Designing a minibinder against a GCN5-related N-acetyltransferase

The target is a GCN5-related N-acetyltransferase from Micromonospora, or possibly one domain of it.

Target sequence: MASISTNVTVRQATPDDAGRLIGVLAETFLHDPVADWLIPDHDDRRFISYRYFTHIVGHGLQYGHVDMAADGSAAAIWYPRPEPSPAVAADHRVGVREATGTYAPKFVLIETMLESHHPPEVHHYLAYAAVSPGHQGRGTGTALLSNHHQQIDPLGMPAYVHATSTRNRDLYLRLGYLPGPSMVLPDGGPKIWRMWRAPLGITIPASFFTPHLSDR

The site spans a helical surface bearing L109, T112, M113, S116 and H117, with W37, R93 and R97 nearby and loops around P120 and P186. The binder has 66 residues and meets this site with two helices.

Starting binder: MEYKELLKLMLKMFISLMEQFGKELKEARERGDPEEVMRIMKRMAKALAEFKEEFKIIAEEDEEEE

The two are predicted to dock like this:
């Protein structure tokens, strides 16, 4: 099969990129169904999103691996799992409570729910990803994530993500992620898909897939 | 968010999570996969501990407001 070439240049972010990373992540989050569920008030959502992603970007640069499109139009924050020390999760939780104020209980509860579904096997976790609305549908997300996949595949390292929209789920499907059981947030909340990507020669545990897909 | 509404949300999320674990356990047992049953039970135990801790935090904040 001929590979599809993209025009997007991807590089690892540095602390000097923080402002651009915060911008693309916060602006994309404003339109995410999970963000709407977390913070229904639009003015609060805008303010809280910038505070939240100020923390998330700093945490990702310190403890994770941050990739970006060179033009600043896209960002991805990856973490190794299991976490290498308890400080990673502890610093995350403290910062989330500080950034989100009165919304902190909802953020902590969704994070607890998502963590309970995390696979125990060694993997890289795609914790946050964003592509500017003006750059969506141009292969930017593919280039961004494929860059990391190319680095981890020779290591035999699987990847895991929680997809929060059908558009993102479909992107991950095209990149070789397979869905496990989904979850639905209460009070009219959206669906979230758990998705796993196996490297060459490693079989995804059957229980990760829906019974119809995995048992047959 | 008022304490009562926050508690209701926490309970809804906990129930939803337990229902999901129940489905996963049923399916793992039907496949005869005891290692997966054990992995699911470990995830359940961790989730219970984290929800218990959040409940304590919320309950302590409500007592301080009295």
């Amino acid at each position: 099969m001929a590979s599809i070439s993209t025009n997007v240049t991807v590089r690892q972010a540095t602390p000097d990129d923080a402002g651009r990373l915060i911008g693309v992540l916060a602006e994309t989050f404003l339109h995410d169904p999970v963000a709407d569920w977390l913070i229904p008030d639009h003015d609060d959502r805008r303010f809280i999103s910038y505070r939240y992603f100020t923390h998330i970007v700093g945490h990702g640069l310190q403890y994770g691996h941050v990739d970006m499109a060179a033009d600043g139009s896209a960002a991805a924050i990856w973490y190794p799992r299991p976490e290498p020390s308890p400080a990673v999760a502890a610093d995350h939780r403290v910062g989330v409570r500080e950034a989100t104020g009165t919304y902190a209980p909802k953020f902590v509860l969704i994070e607890t729910m998502l963590e309970s579904h995390h696979p125990p096997e060694v993997h890289h976790y795609l914790a946050y990803a964003a592509v500017s609305p003006g750059h969506q549908g141009r292969g930017t997300g593919t280039a961004l994530l494929s860059n990391h996949h190319q680095q981890i595949d020779p290591l035999g390292m699987p990847a895991y993500v929680h997809a929060t929209s059908t558009r993102n789920r479909d992107l991950y499907l095209r990149l070789g992620y397979l869905p496990g059981p989904s979850m639905v947030l209460p009070d009219g909340g959206p669906k979230i898909w758990r998705m796993w990507r196996a490297p060459l020669g490693i079989t995804i545990p059957a229980s990760f897939f829906t019974p119809h897909l995995s048992d047959r | 968010m008022e304490y009562k509404e926050l508690l209701k949300l926490m309970l809804k999320m906990f129930i939803s999570l337990m229902e999901q674990f129940g489905k996963e356990l049923k399916e793992a047992r039907e496949r005869g996969d005891p290692e997966e049953v054990m992995r699911i039970m470990k995830r359940m135990a961790k989730a219970l501990a984290e929800f218990k801790e959040e409940f304590k935090i919320i309950a302590e904040e409500d007592e301080e407001e009295e």

All structures and outcomes here are computed, and none has been checked by experiment. Each variant is made from the best design so far, called the parent. Replacements are always in the binder, while W37 and all residues numbered above 66 belong to the target.

1. What does F51T do, given that the binder's F51 rests on target L109 and T112? The variant is predicted to bind worse, and the parent stays. No reliable pose emerges, but threonine is probably too small and polar to cover this patch.

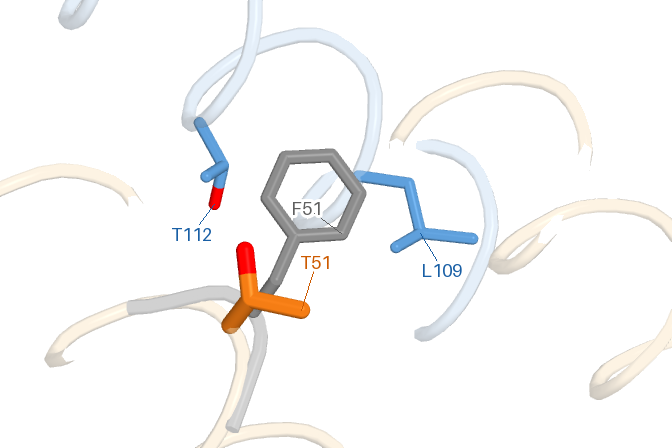
F51T beside target L109 and T112, with the old side chain gray, the new one orange and target residues blue. In every panel, a dashed line is a polar contact in that particular model; the text goes by what most predictions agree on, which may be fewer bonds.

2. On the first helix, E24 forms a salt bridge with target R194; on the second, R39 grazes P120 and E121. What follows from E24W with R39Y? The pair is predicted to strengthen binding and is carried forward. The pose shifts, setting W24 against H117 and H212, and Y39 against P120. Ring packing may explain the gain, though neither replacement can be credited alone.

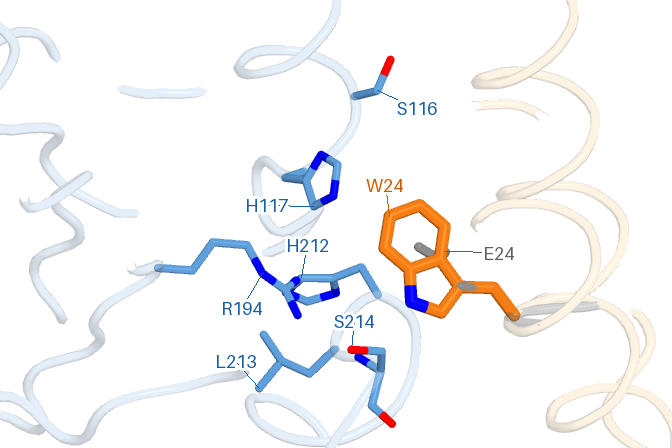
E24W near target H117, R194 and H212, with the old binder laid onto the new pose.

3. How does E50W fare, where the binder's glutamate pairs with target R93 and lies against T112? It is predicted to bind far worse and is dropped. The binder cannot be placed with confidence; lost charge and added bulk are both plausible causes.

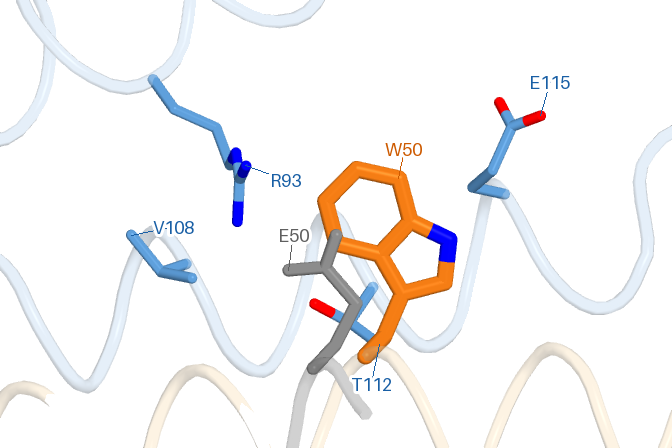
E50W with target R93, V108, T112 and E115.

4. And what of E50A, at the same spot beside R93 and T112? This replacement is predicted to weaken binding, so E50 stays. Alanine still touches T112 but cannot pair with R93, which suggests that the negative charge itself is useful.

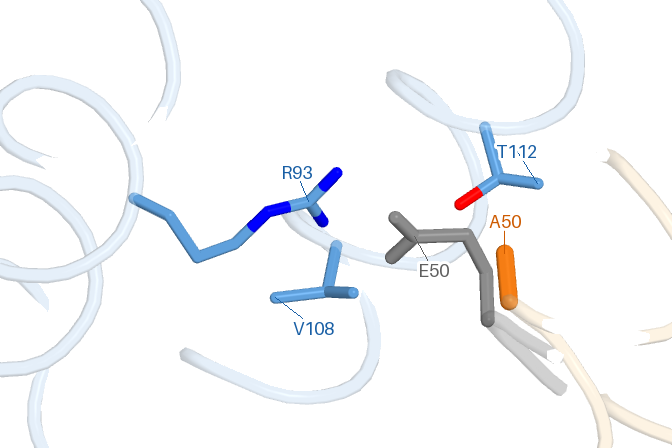
E50A with target R93, V108 and T112.

5. The binder's F21 leans on target S116, and Y39 on P120. What happens with F21Y and Y39H together? Predicted binding is far weaker, and the parent stands. Both new rings keep the same partners, so the contacts do not explain the loss.

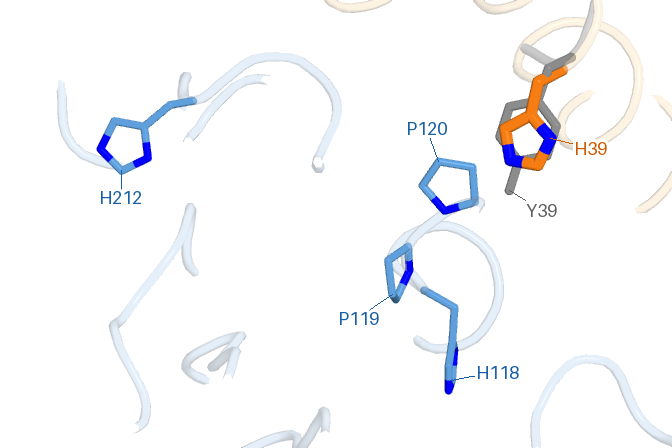
Y39H among target H118, P119, P120 and H212.

6. What should we expect from E36D with F51Q, when E36 has no lasting target contact and F51 covers L109 and T112? The variant is predicted to bind far worse and is set aside. It has no dependable pose. Losing the hydrophobic ring is the likelier cause, as with F51T, although E36D may contribute.

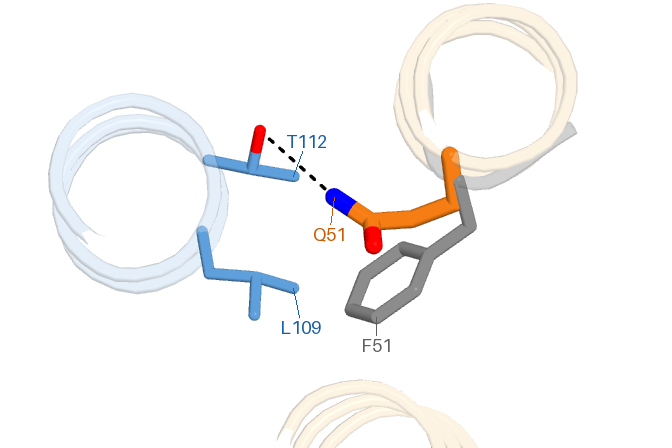
F51Q beside target L109 and T112.

7. The binder's L6 sits on target P105, and R43 hydrogen-bonds to the backbone of E115. Where do L6A and R43M lead? They are predicted to weaken binding greatly, and neither is kept. Both new side chains only brush the target, and in a shifted pose L17 and F21 leave S116. New salt bridges to R93 and R97 apparently cannot make up for the looser first helix.

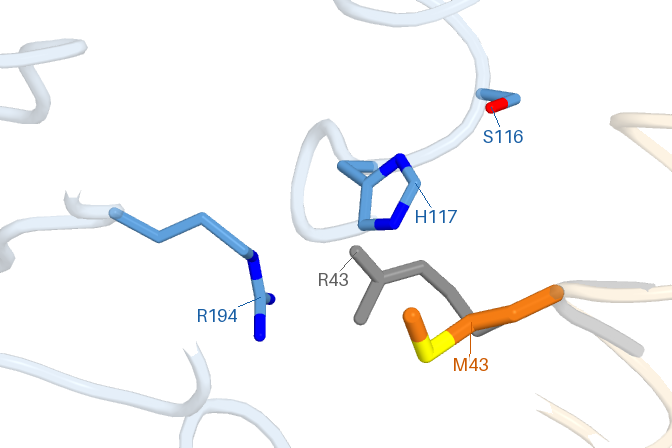
R43M near target S116, H117 and R194, with the old binder laid onto the new pose.

8. What comes of Q20S, where the binder's glutamine only skims target H117? The variant is predicted to bind better and becomes the parent. S20 rests against H117 and hydrogen-bonds to it, while F21 gains H117 and Y39 gains P119. Some contacts elsewhere are lost, but the shorter side chain seems to let this region settle closer.

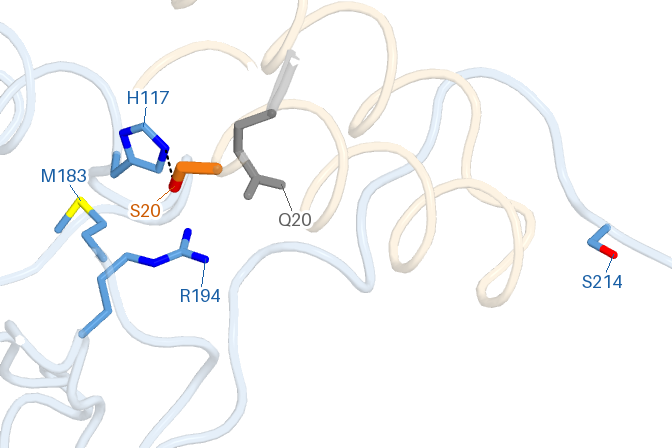
Q20S with target H117, M183, R194 and S214.

9. The binder's W24 also lies against target H117. How does W24Q compare? It is predicted to bind far worse, so tryptophan remains. Glutamine hardly reaches S116 and H117, and binder L17 and F21 lose M113 and H117 respectively. The broad ring probably helps seat this whole stretch of helix.

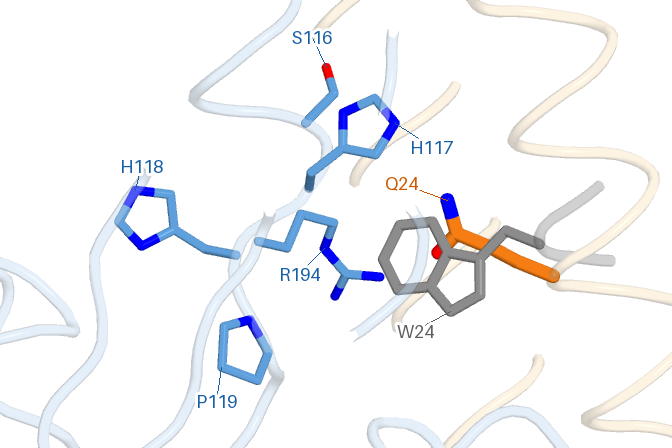
W24Q near target S116, H117, H118, P119 and R194.

10. F21 now touches target S116 and H117, while Y39 covers P119 and P120 and hydrogen-bonds to the backbone of H118 and P119. What do F21Y and Y39W do? Binding is predicted to weaken sharply, and both are discarded. Y21 gains a hydrogen bond to the S116 backbone, but W39 makes none to the loop, and H117 loses its bond to S20 and its packing with W24. Those losses may be responsible, though the two replacements cannot be separated.

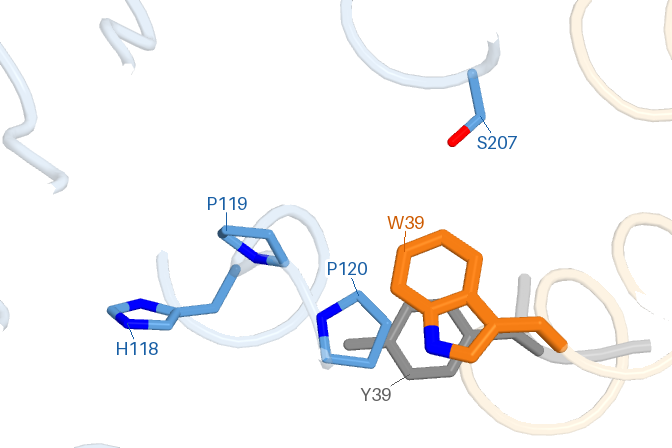
Y39W with target H118, P119, P120 and S207.

11. How about E27Q with F51W, where E27 grazes target P181 and F51 rests on L109 and T112? The variant is predicted to bind worse, leaving the parent in place. Q27 remains marginal, W51 touches only L109, and binder E54 loses L109. The larger ring may fit this patch less well.

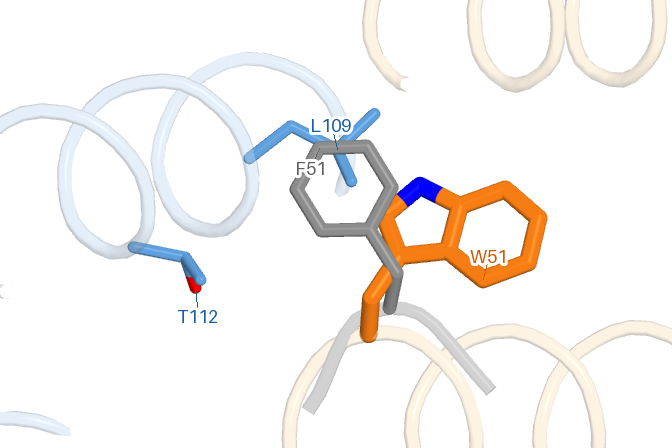
F51W beside target L109 and T112.

12. What does F21K make of the phenylalanine's place against target S116 and H117? Predicted binding is about the same, and the parent is retained. Lysine lies along S116 and hydrogen-bonds to its backbone, perhaps offsetting the lost H117 contact. A ring seems dispensable here.

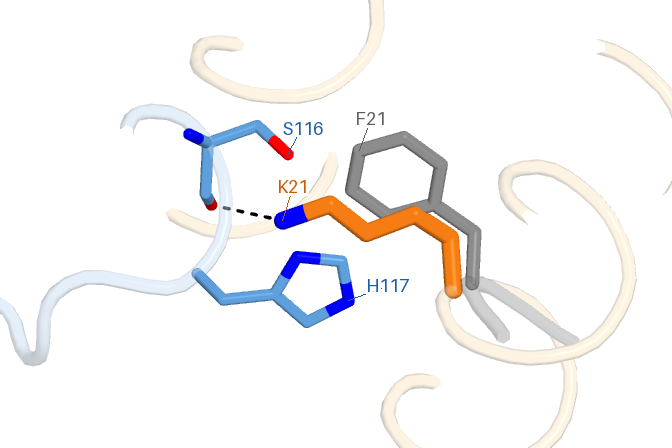
F21K beside target S116 and H117.

13. S20 hydrogen-bonds to target H117, and F21 covers S116 and H117. What is the effect of S20A with F21A? This variant is predicted to bind far worse and goes no further. A20 still touches H117 but has no hydroxyl to bond with, and A21 scarcely reaches it. Either loss, or both, could account for the drop.

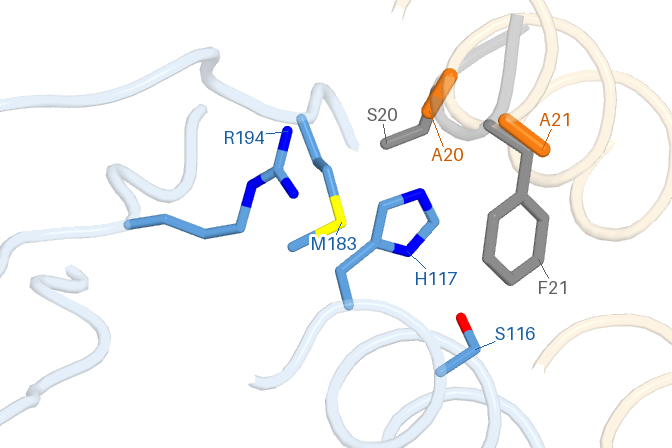
S20A and F21A with target S116, H117, M183 and R194.

14. And F21L alone, facing that same S116 and H117? Leucine is predicted to strengthen binding, giving a new parent. It keeps both contacts, and binder L9 regains target P186. The contacts change little, but a branched side chain may fit more comfortably than the ring while still reaching the surface.

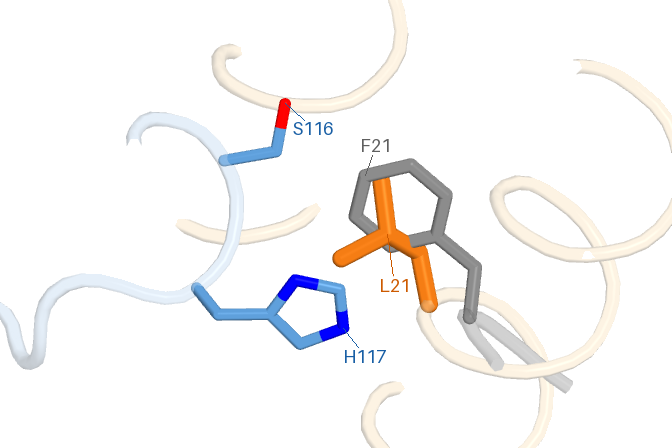
F21L beside target S116 and H117.

15. In this parent, R43 forms a salt bridge with target E115. What does R43Q bring? Predicted binding is essentially unchanged, so R43 stays. Glutamine hydrogen-bonds to the backbone of E115 and S116, apparently trading one polar interaction for another of similar worth.

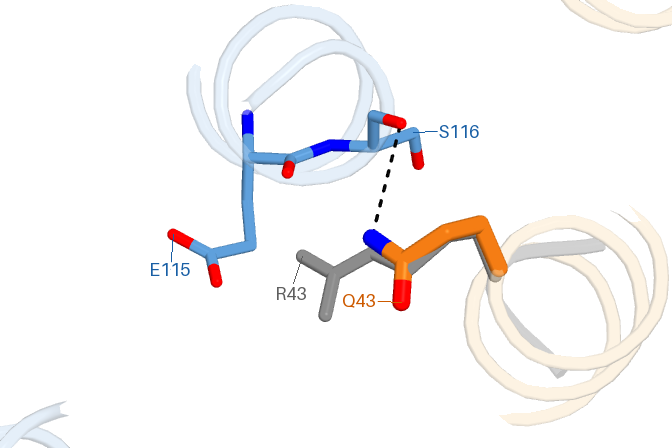
R43Q beside target E115 and S116.

16. The binder's S16 lightly touches target M113 and V184, and I57 just reaches R97. How do S16T and I57R fare? The variant is predicted to bind better and becomes the parent. T16 nestles against M113 and M183, plausibly through its added methyl group, while R57 lies along R97 despite their like charges. Either could supply the gain.

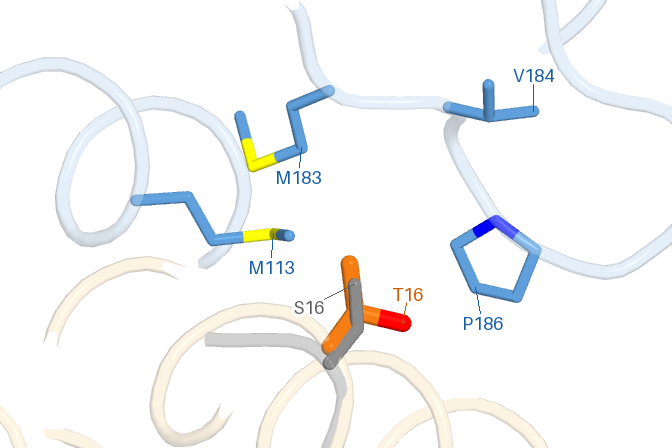
S16T among target M113, M183, V184 and P186.

17. L9 contacts target W37, K106, P186 and D187, while E50 pairs with R93 and hydrogen-bonds to T112. What results from L9M with E50D? The variant is predicted to bind about as well as the parent, which stays. M9 keeps only W37 and D187, but D50 preserves the glutamate's interactions, suggesting that either acid can serve.

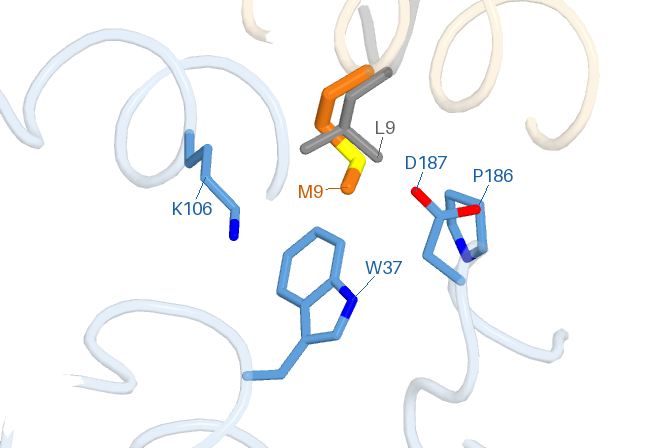
L9M among target W37, K106, P186 and D187.

The best design carries S16T, Q20S, F21L, E24W, R39Y and I57R. It is predicted to bind far better than the starting binder, with a confidently modelled interface.

Final binder: MEYKELLKLMLKMFITLMESLGKWLKEARERGDPEEVMYIMKRMAKALAEFKEEFKRIAEEDEEEE

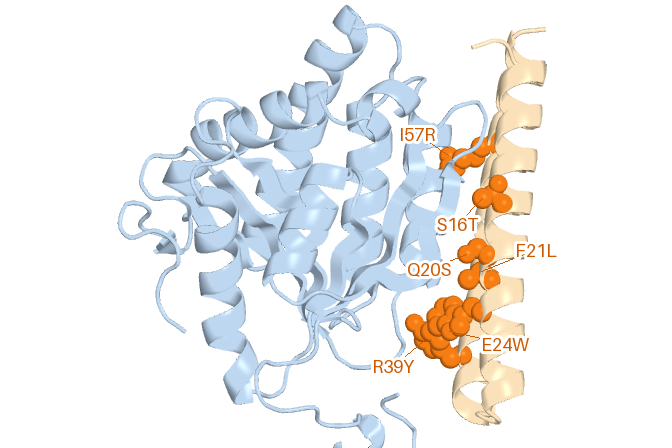
The final complex, with the target pale blue, the binder pale orange and side chains that differ from the start as orange spheres.

What, then, does this target want from a binder? On the first helix, the predictions favor a hydrophobic face, with L6, L9, M10, M13 and L17 covering target W37, P105, L109, M113 and P186, and K12 pairing with D187, although several of these positions are never varied. Around target H117, they favor a small hydrogen-bonding serine at 20, leucine at 21 and a broad tryptophan at 24.

On the second helix, they favor tyrosine at 39 against the target's proline loop, an acid at 50 facing R93, and phenylalanine at 51 over L109 and T112. T16 and R57 are supported only as a pair, and position 43 accepts glutamine as well as arginine.

The replacements to avoid, by these predictions, are glutamine at 24, alanine or tryptophan at 50, and threonine at 51. Other rings at 39, tyrosine at 21, alanines at 20 and 21, glutamine or tryptophan at 51, and L6A with R43M also look unfavorable, though that evidence comes entirely from paired replacements.